The target was a RelE/ParE family toxin from a type II toxin-antitoxin system of a Gemmatimonadales bacterium. Its site comprised a beta strand and neighbouring helices, which together formed a hydrophobic patch bordered by charged side chains.

Target sequence: MARRGTGAANGYAGPPVRALGRGPQPPTERWLAVTVRFRREAVTDVALARDWYDAQSAGLGDAFMDSLEGTVDLIAALPEAFPEIAEGLRRALLGRFPYALYYRLAGGGIDVIACLHTRQSPSRWHGRP

Starting minibinder, 63 residues: EIFFLPASLFFKMTRILEKNGLKLTLEEFKKEGKKENPEVDEKDLEEFYNIAFEILEKREKKR

Co-folded model of the target and the binder:
Amino acid sequence: MARRGTGAANGYAGPPVRALGRGPQPPTERWLAVTVRFRREAVTDVALARDWYDAQSAGLGDAFMDSLEGTVDLIAALPEAFPEIAEGLRRALLGRFPYALYYRLAGGGIDVIACLHTRQSPSRWHGRP
Amino acid sequence: EIFFLPASLFFKMTRILEKNGLKLTLEEFKKEGKKENPEVDEKDLEEFYNIAFEILEKREKKR
Repeated sequence: MARRGTGAANGYAGPPVRALGRGPQPPTERWLAVTVRFRREAVTDVALARDWYDAQSAGLGDAFMDSLEGTVDLIAALPEAFPEIAEGLRRALLGRFPYALYYRLAGGGIDVIACLHTRQSPSRWHGRP
Repeated sequence: EIFFLPASLFFKMTRILEKNGLKLTLEEFKKEGKKENPEVDEKDLEEFYNIAFEILEKREKKR
């Protein structure tokens, strides 16, 4: 519990701890074991998108990254909450930007395969392992 | 080999690159990355640096 004193969590900022007495086992313990990782292509996707938004307006790249990080936190907390769009592949829309994260559940973790504009063809991620 | 970067490391290092821009050296970047995640493969940090630095470099040339 105390190791979260800085406010920033490794992939998840945990819901409030129900520490007073004996309560039901909080789901956050299972979520803390889930690791989210970005593939090379997804790293490039995000870097290009961030750069584009920064070029449009100062601070917009930061806003994009904040939205992305919030979405990653939701994926880590609730890996199966977002729609499966193909076998094993799920899509999570960013809330304030026309981008989506594409991810797979793999080996006890989560692999982010792509971060693409919602108007981009789905085929842009099909060649990614 | 498939490159994987843990999300928390990715976000932290992206902000470090934002703050320092083209002045940040690869060795400084690797030092910060290992501090954030001691188990990270330095090869993955180098790859990330190269991706991000190339994008930043192109932007600065257009300005």

None of these binders was made or assayed, so all structures and binding effects are predictions.

In the starting model, binder Leu5 and Ala7 made backbone hydrogen bonds to Phe38 and Val36 of the target strand. The binder's first helix set Phe10 and Phe11 on the hydrophobic patch, while its third helix lay along the target from Arg40 to Asp51. Each mutant was built on, and compared with, the best design so far, called the template.

The first mutant, S8L with F11Y, was predicted to leave binding about the same. Binder position 8 had no steady contact as either residue. Phe11 had packed against target Phe38, Met65, Leu68, Glu69 and Val72, whereas tyrosine kept only Phe38 and Glu69. New contacts, from binder Leu5 to target Val43 and binder Arg15 to target Asp62, may have compensated. The starting design remained the template.

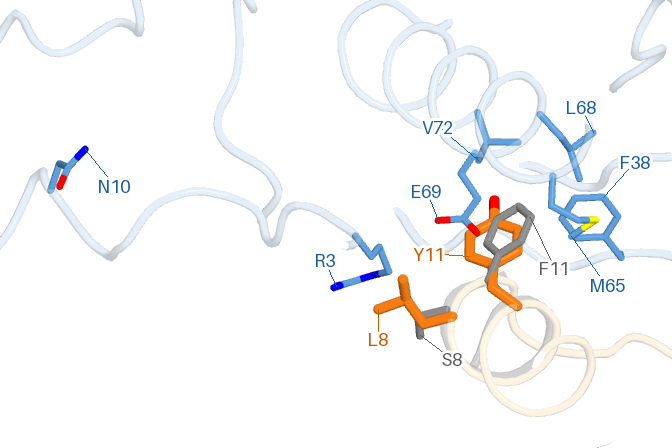
F11Y and S8L, with old side chains gray, new ones orange and target residues, including Phe38, Met65 and Glu69, blue. In every panel, a dashed line is a polar contact in that particular model; the discussion ignores those that don't recur across predictions.

T14S with R63Q was predicted to improve binding, and this mutant became the template. In the binder's first helix, Thr14 had rested on target Met65, which the smaller serine only grazed. The binder's terminal residue 63 made no lasting contact before or after, so the contacts did not explain the gain.

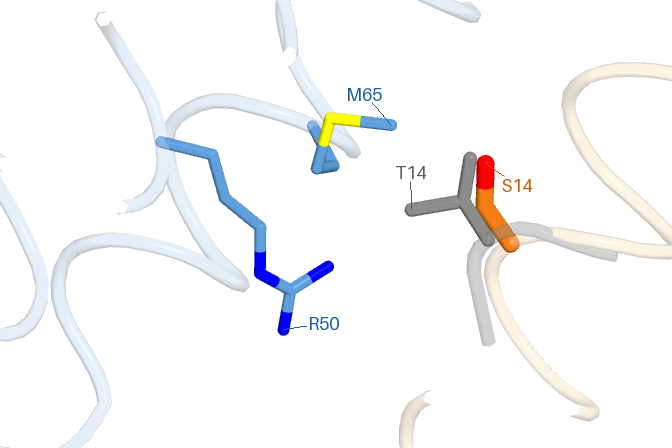
T14S beside target Arg50 and Met65.

With F10Q and F11W, the design was far less likely to bind, by the model, and it could not be placed reliably on the target. Binder Phe10 had covered target Phe38, Val43, Val46 and Met65, next to Phe11. A polar amide would suit that greasy surface poorly, and tryptophan may have been too bulky beside it, but either mutation could have been responsible.

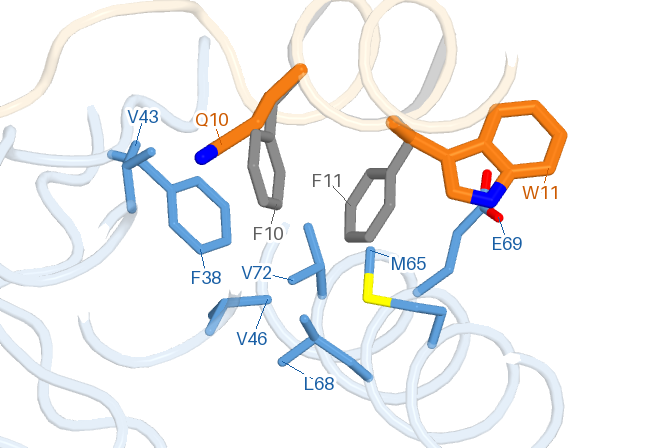
F10Q and F11W laid onto the template's pose, among target Phe38, Val43, Val46 and Met65.

E47R and R59N, both in the third helix, were predicted to weaken binding greatly. Binder Glu47 had formed a salt bridge with target Arg40, and binder Arg59 another with target Asp51. The new Arg47 found no steady partner, Asn59 scarcely reached the aspartate, and binder Phe3 also lost target Arg39. Removing complementary charges at both ends of this contact surface was the likely cost.

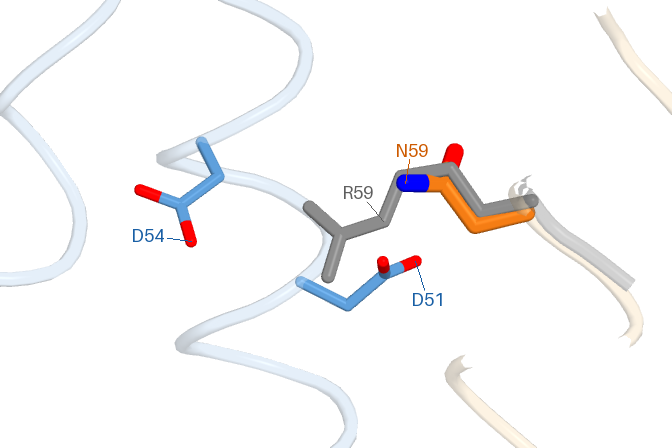
R59N opposite target Asp51 and Asp54.

The pair F3G and I55D was predicted to be severely damaging. Binder Phe3, in the N-terminal loop, had lain against target Arg39, Arg40 and Val43, while glycine made only glancing contacts. Binder Ile55 had covered target Ala47, Leu48 and Asp51, and aspartate held none of them, perhaps repelled by Asp51. Two hydrophobic contacts thus went at once, although binder Ile51 picked up target Arg40.

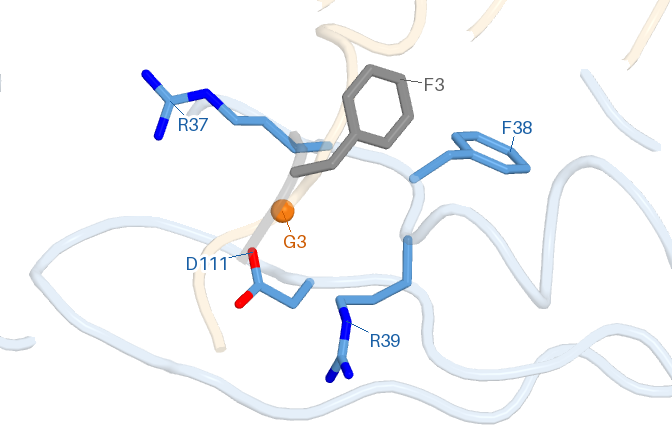
F3G near target Arg37, Phe38 and Arg39, with the old binder laid onto the new pose.

Combining I2W with F11H made binding much less likely, by the model. No dependable arrangement of the complex emerged, so only the old contacts offered clues. Binder Ile2 had leaned on target Arg39, and binder Phe11 had sat in the hydrophobic patch. The smaller, more polar histidine probably filled that place poorly, though the tryptophan could not be excluded as a cause.

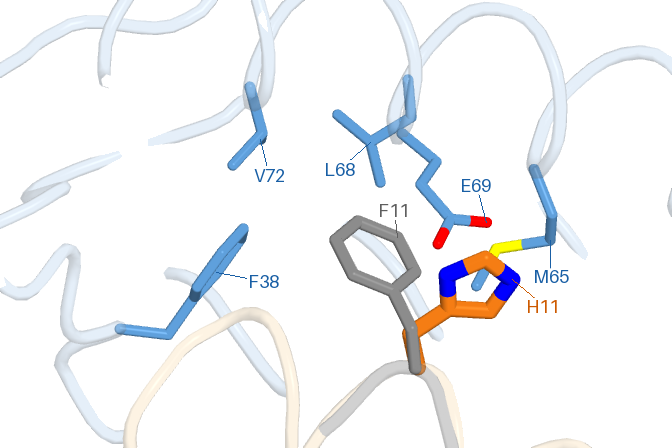
F11H laid onto the template's pose, with target Phe38, Met65, Leu68 and Val72.

R15K with E18L was predicted to impair binding heavily. Binder Lys15 kept the salt bridge that arginine had made to target Glu69. Further along the first helix, Leu18 still touched target Arg50 but could not pair with its charge, and it also lay against target Asp54 and Asp62. A hydrocarbon side chain was plausibly a poor match for such charged surroundings.

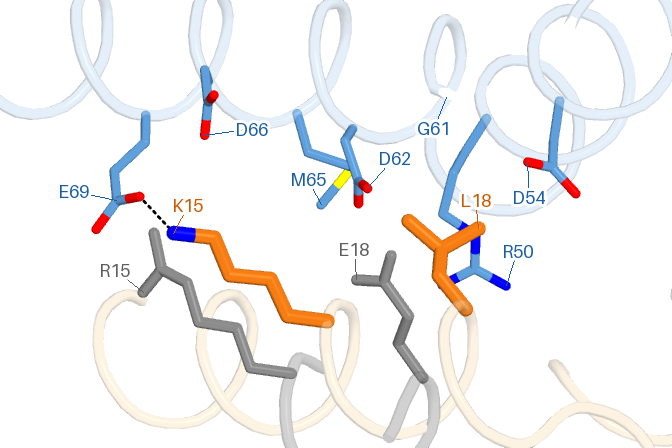
E18L and R15K facing target Arg50, Asp54, Asp62 and Glu69.

When E18L came with L5V instead, the mutant was predicted to weaken binding, though less severely. Binder Val5 retained the backbone hydrogen bond to target Phe38 and touched target Val43, while binder Phe3 lost target Arg39 and Val43. Leu18 again sat among charges without a salt bridge. That cast suspicion on the leucine, although it was never tried alone.

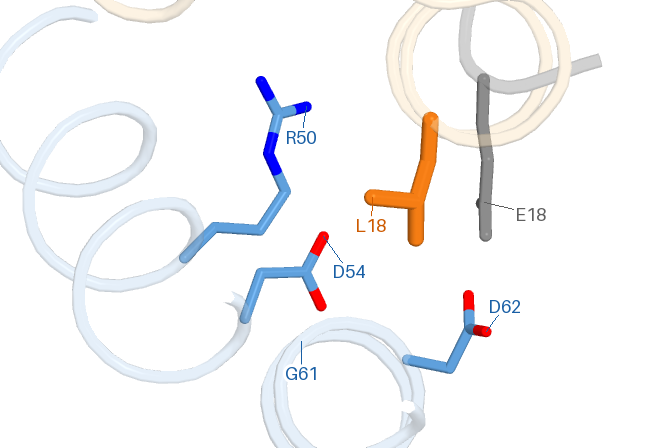
E18L among target Arg50, Asp54, Gly61 and Asp62.

F3M together with L5I was predicted to strengthen binding, and both mutations were carried forward. Binder Met3 lay on target Arg40 and Val43, giving up the ring's contact with Arg39, and binder Ile5 preserved the backbone bond to target Phe38. Flexible methionine may have fitted the loop better, and beta-branched isoleucine generally favors strands, but no added contact accounted for the improvement.

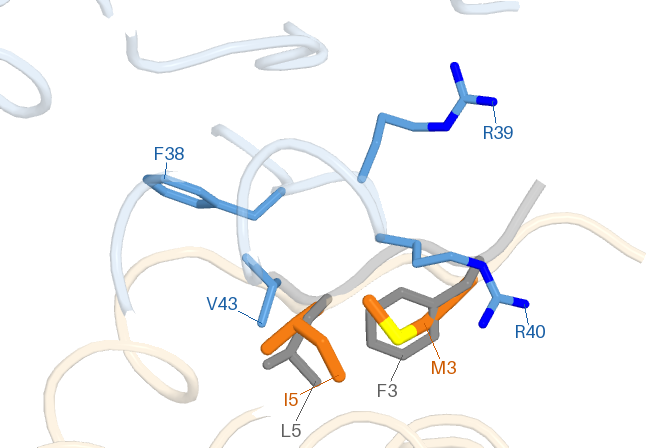
F3M and L5I alongside target Phe38, Arg39, Arg40 and Val43.

On this template, E18D with E47P was predicted to be very damaging. Binder Asp18 kept the salt bridge to target Arg50, but now lay near the like charge of target Asp62 as well as Asp54. Binder Pro47 lost the bridge to target Arg40 and may also have disturbed its own helix. A new backbone hydrogen bond from binder Met3 to target Arg40 evidently did not make up the difference.

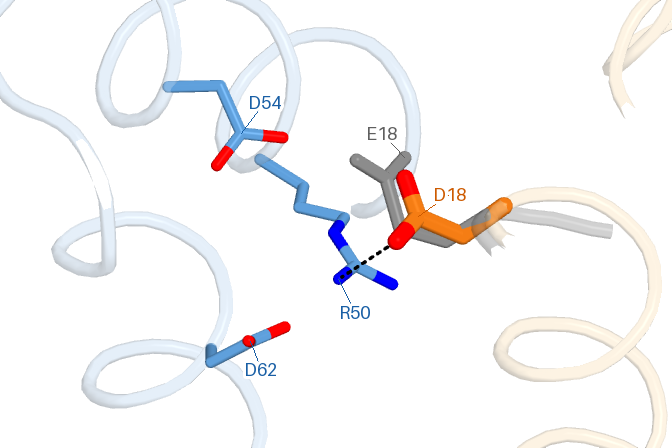
E18D with target Arg50, Asp54 and Asp62.

F4Q and I55V were predicted to be tolerated, with no clear gain, and the template stayed as it was. On the binder's strand, Phe4 had contacted target Arg37, Arg39 and Asp111; glutamine kept Arg37 and hydrogen bonded to Asp111. Binder Val55 held target Ala47 and Asp51 but fell short of Leu48. Both positions apparently could spare some packing.

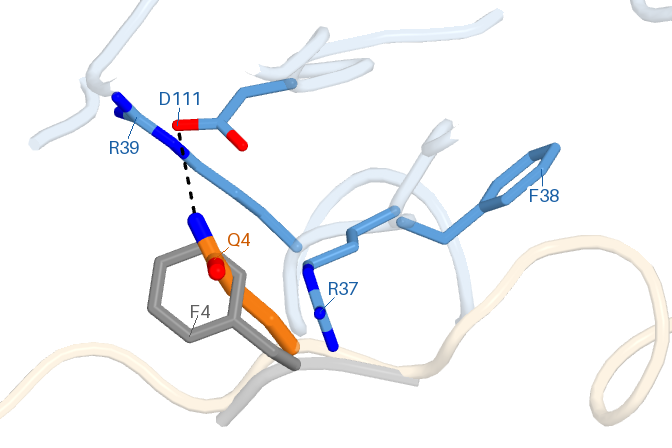
F4Q beside target Arg37, Arg39 and Asp111.

The mutant carrying F11N and I51R was far less likely to bind, by the model, which found no convincing placement for it. Asparagine removed the binder's aromatic ring from the hydrophobic patch. Arginine put a long, charged side chain where binder Ile51 had fitted against target Val43 and Thr44. Either change could have undone the nonpolar centre of the interface.

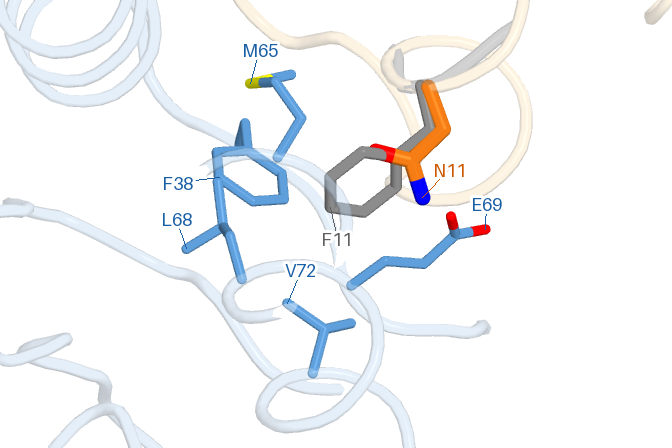
F11N laid onto the template's pose, amid target Phe38, Met65, Leu68 and Val72.

Pairing E18D with I51M was predicted to weaken binding sharply. Binder Asp18 again bridged to target Arg50 while lying close to target Asp54 and Asp62, suggesting that the shorter acid met more repulsion. Binder Met51 kept target Val43 but exchanged Thr44 for Arg40, so a changed fit along the third helix may have contributed too.

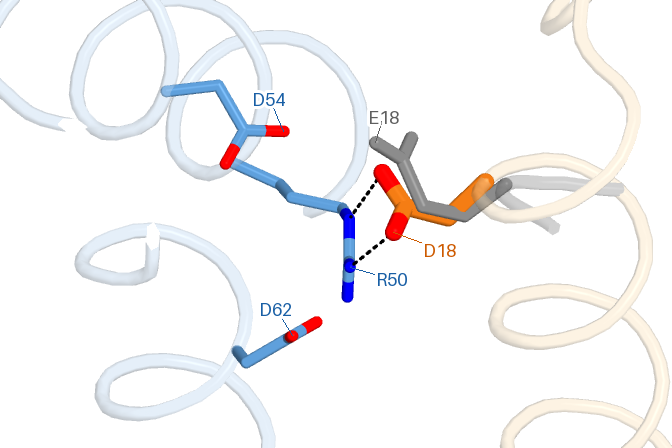
E18D and the nearby target residues Arg50, Asp54 and Asp62.

F10L with E18Q left predicted binding essentially unchanged, and neither was retained. Binder Leu10 held target Phe38 and Val43 but lost Val46 and Met65, and binder Phe11 slipped off target Phe38. Binder Gln18 stayed against target Arg50, shedding both the salt bridge and the repulsion from Asp54. The bridge therefore seemed dispensable here, perhaps helped by new contacts from binder Met3 and Ile5 to target Arg40 and Val43, respectively.

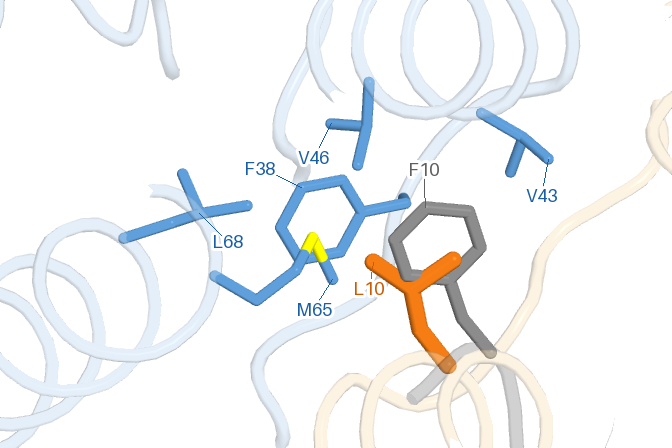
F10L with target Phe38, Val43, Val46 and Met65.

A7L and S14I were predicted to impair binding drastically, leaving no trustworthy model of the complex. Binder Ala7 had nestled against target Val36 and Phe38 while hydrogen bonding to the Val36 backbone, and binder Ser14 had just brushed target Arg50 and Met65. Extra bulk at either position could have propped the first helix away from the target.

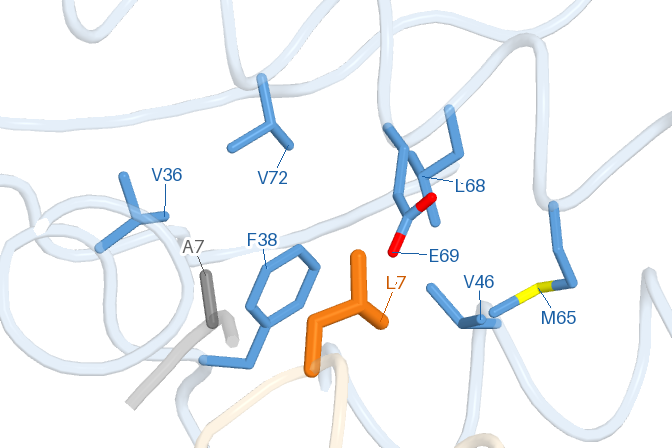
A7L next to target Val36 and Phe38.

P6R with F48L made the design much less likely to bind, by the model. Binder Pro6 had skimmed target Val36 and Arg37, whereas arginine reached Thr35. Binder Phe48 had packed against target Val43, which leucine hardly met. Binder Met3 also lost Val43, despite gaining a backbone bond to target Arg40, and binder Ile2 picked up target Pro129. Thinner cover over Val43, or loss of proline's rigidity, may have outweighed the additions.

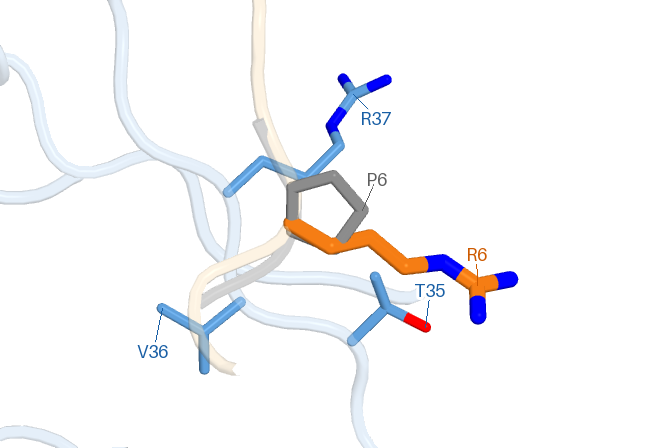
P6R along target Thr35, Val36 and Arg37.

F4Y plus I51L was predicted to weaken binding. Binder Tyr4 stayed on target Arg37 and Arg39 but lost Asp111. Binder Leu51 only brushed target Arg40, Val43 and Thr44, where isoleucine had packed against the last two. Along with the arginine and methionine mutants, this hinted that isoleucine's shape mattered, though each had carried a second mutation.

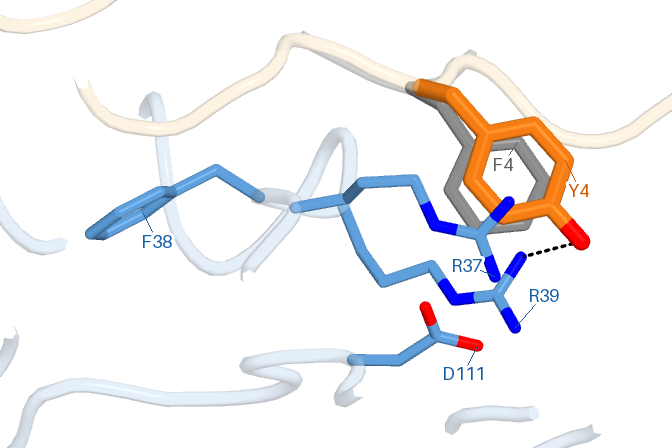
F4Y against target Arg37, Arg39 and Asp111.

I2E with A52L was predicted to be advantageous, and both mutations were kept. Binder Ile2 had simply rested against target Arg39, whereas glutamate formed a salt bridge with it. Binder Leu52 just reached target Ala47, where alanine had made no steady contact, and binder Arg59 now lay near the like charge of target Arg50. The new bridge was an appealing explanation, but its effect could not be separated from the leucine's.

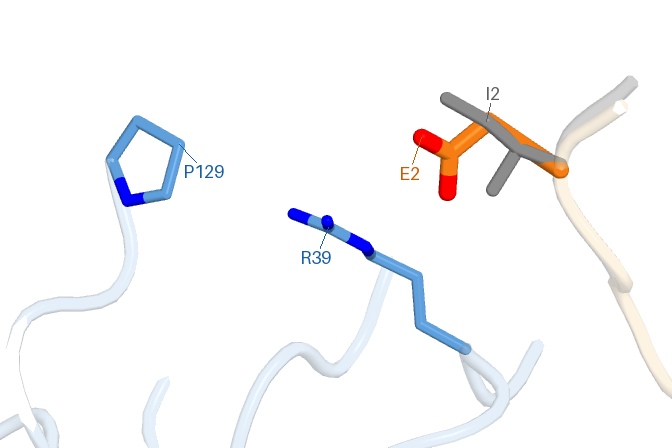
I2E with target Arg39 and Pro129.

That mutant was the best design overall and, by the model, far more likely to bind than the start. It carried I2E, F3M, L5I, T14S, A52L and R63Q, and its interface was predicted with confidence.

Final sequence: EEMFIPASLFFKMSRILEKNGLKLTLEEFKKEGKKENPEVDEKDLEEFYNILFEILEKREKKQ

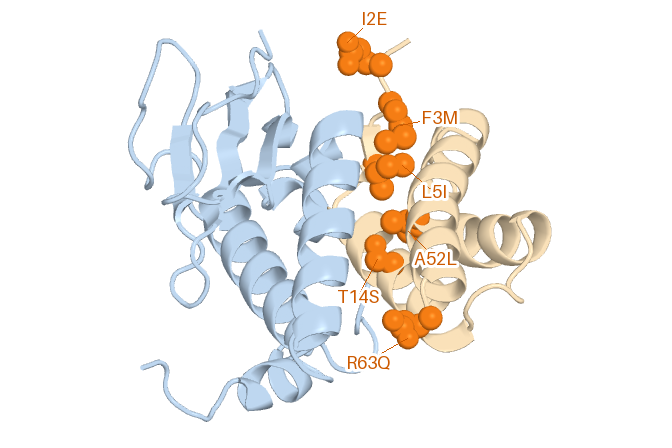
The whole final complex, with the target pale blue, the binder pale orange and side chains that differ from the start as orange spheres.

Taken together, the predictions favored a binder that paired its backbone with target Val36 and Phe38, through positions 7 and 5, and covered the adjoining patch with nonpolar side chains. On the binder, that meant phenylalanine or leucine at 10, phenylalanine or tyrosine at 11, and small residues at 7 and 14. Binder Met3, Ile5, Phe48 and Ile51 surrounded target Val43, while isoleucine or valine at 55 covered target Ala47.

Around the rim, the favored design matched charges: binder Glu2 with target Arg39, Glu47 with target Arg40, Arg15 with target Asp66 and Glu69, and Arg59 with target Asp51 and Asp54. Binder position 18 did best with a long polar side chain, glutamate or glutamine, against target Arg50.

Since the mutations came in pairs, the warnings remained inferences. The predictions disfavored binders with strongly polar residues at 10, 11, 51 or 55, tryptophan at 11, added bulk at 7 and 14, or leucine or aspartate at 18. They also went against trimming the side chains at 3 and 48, reshaping Ile51, and giving up the third helix's salt bridges.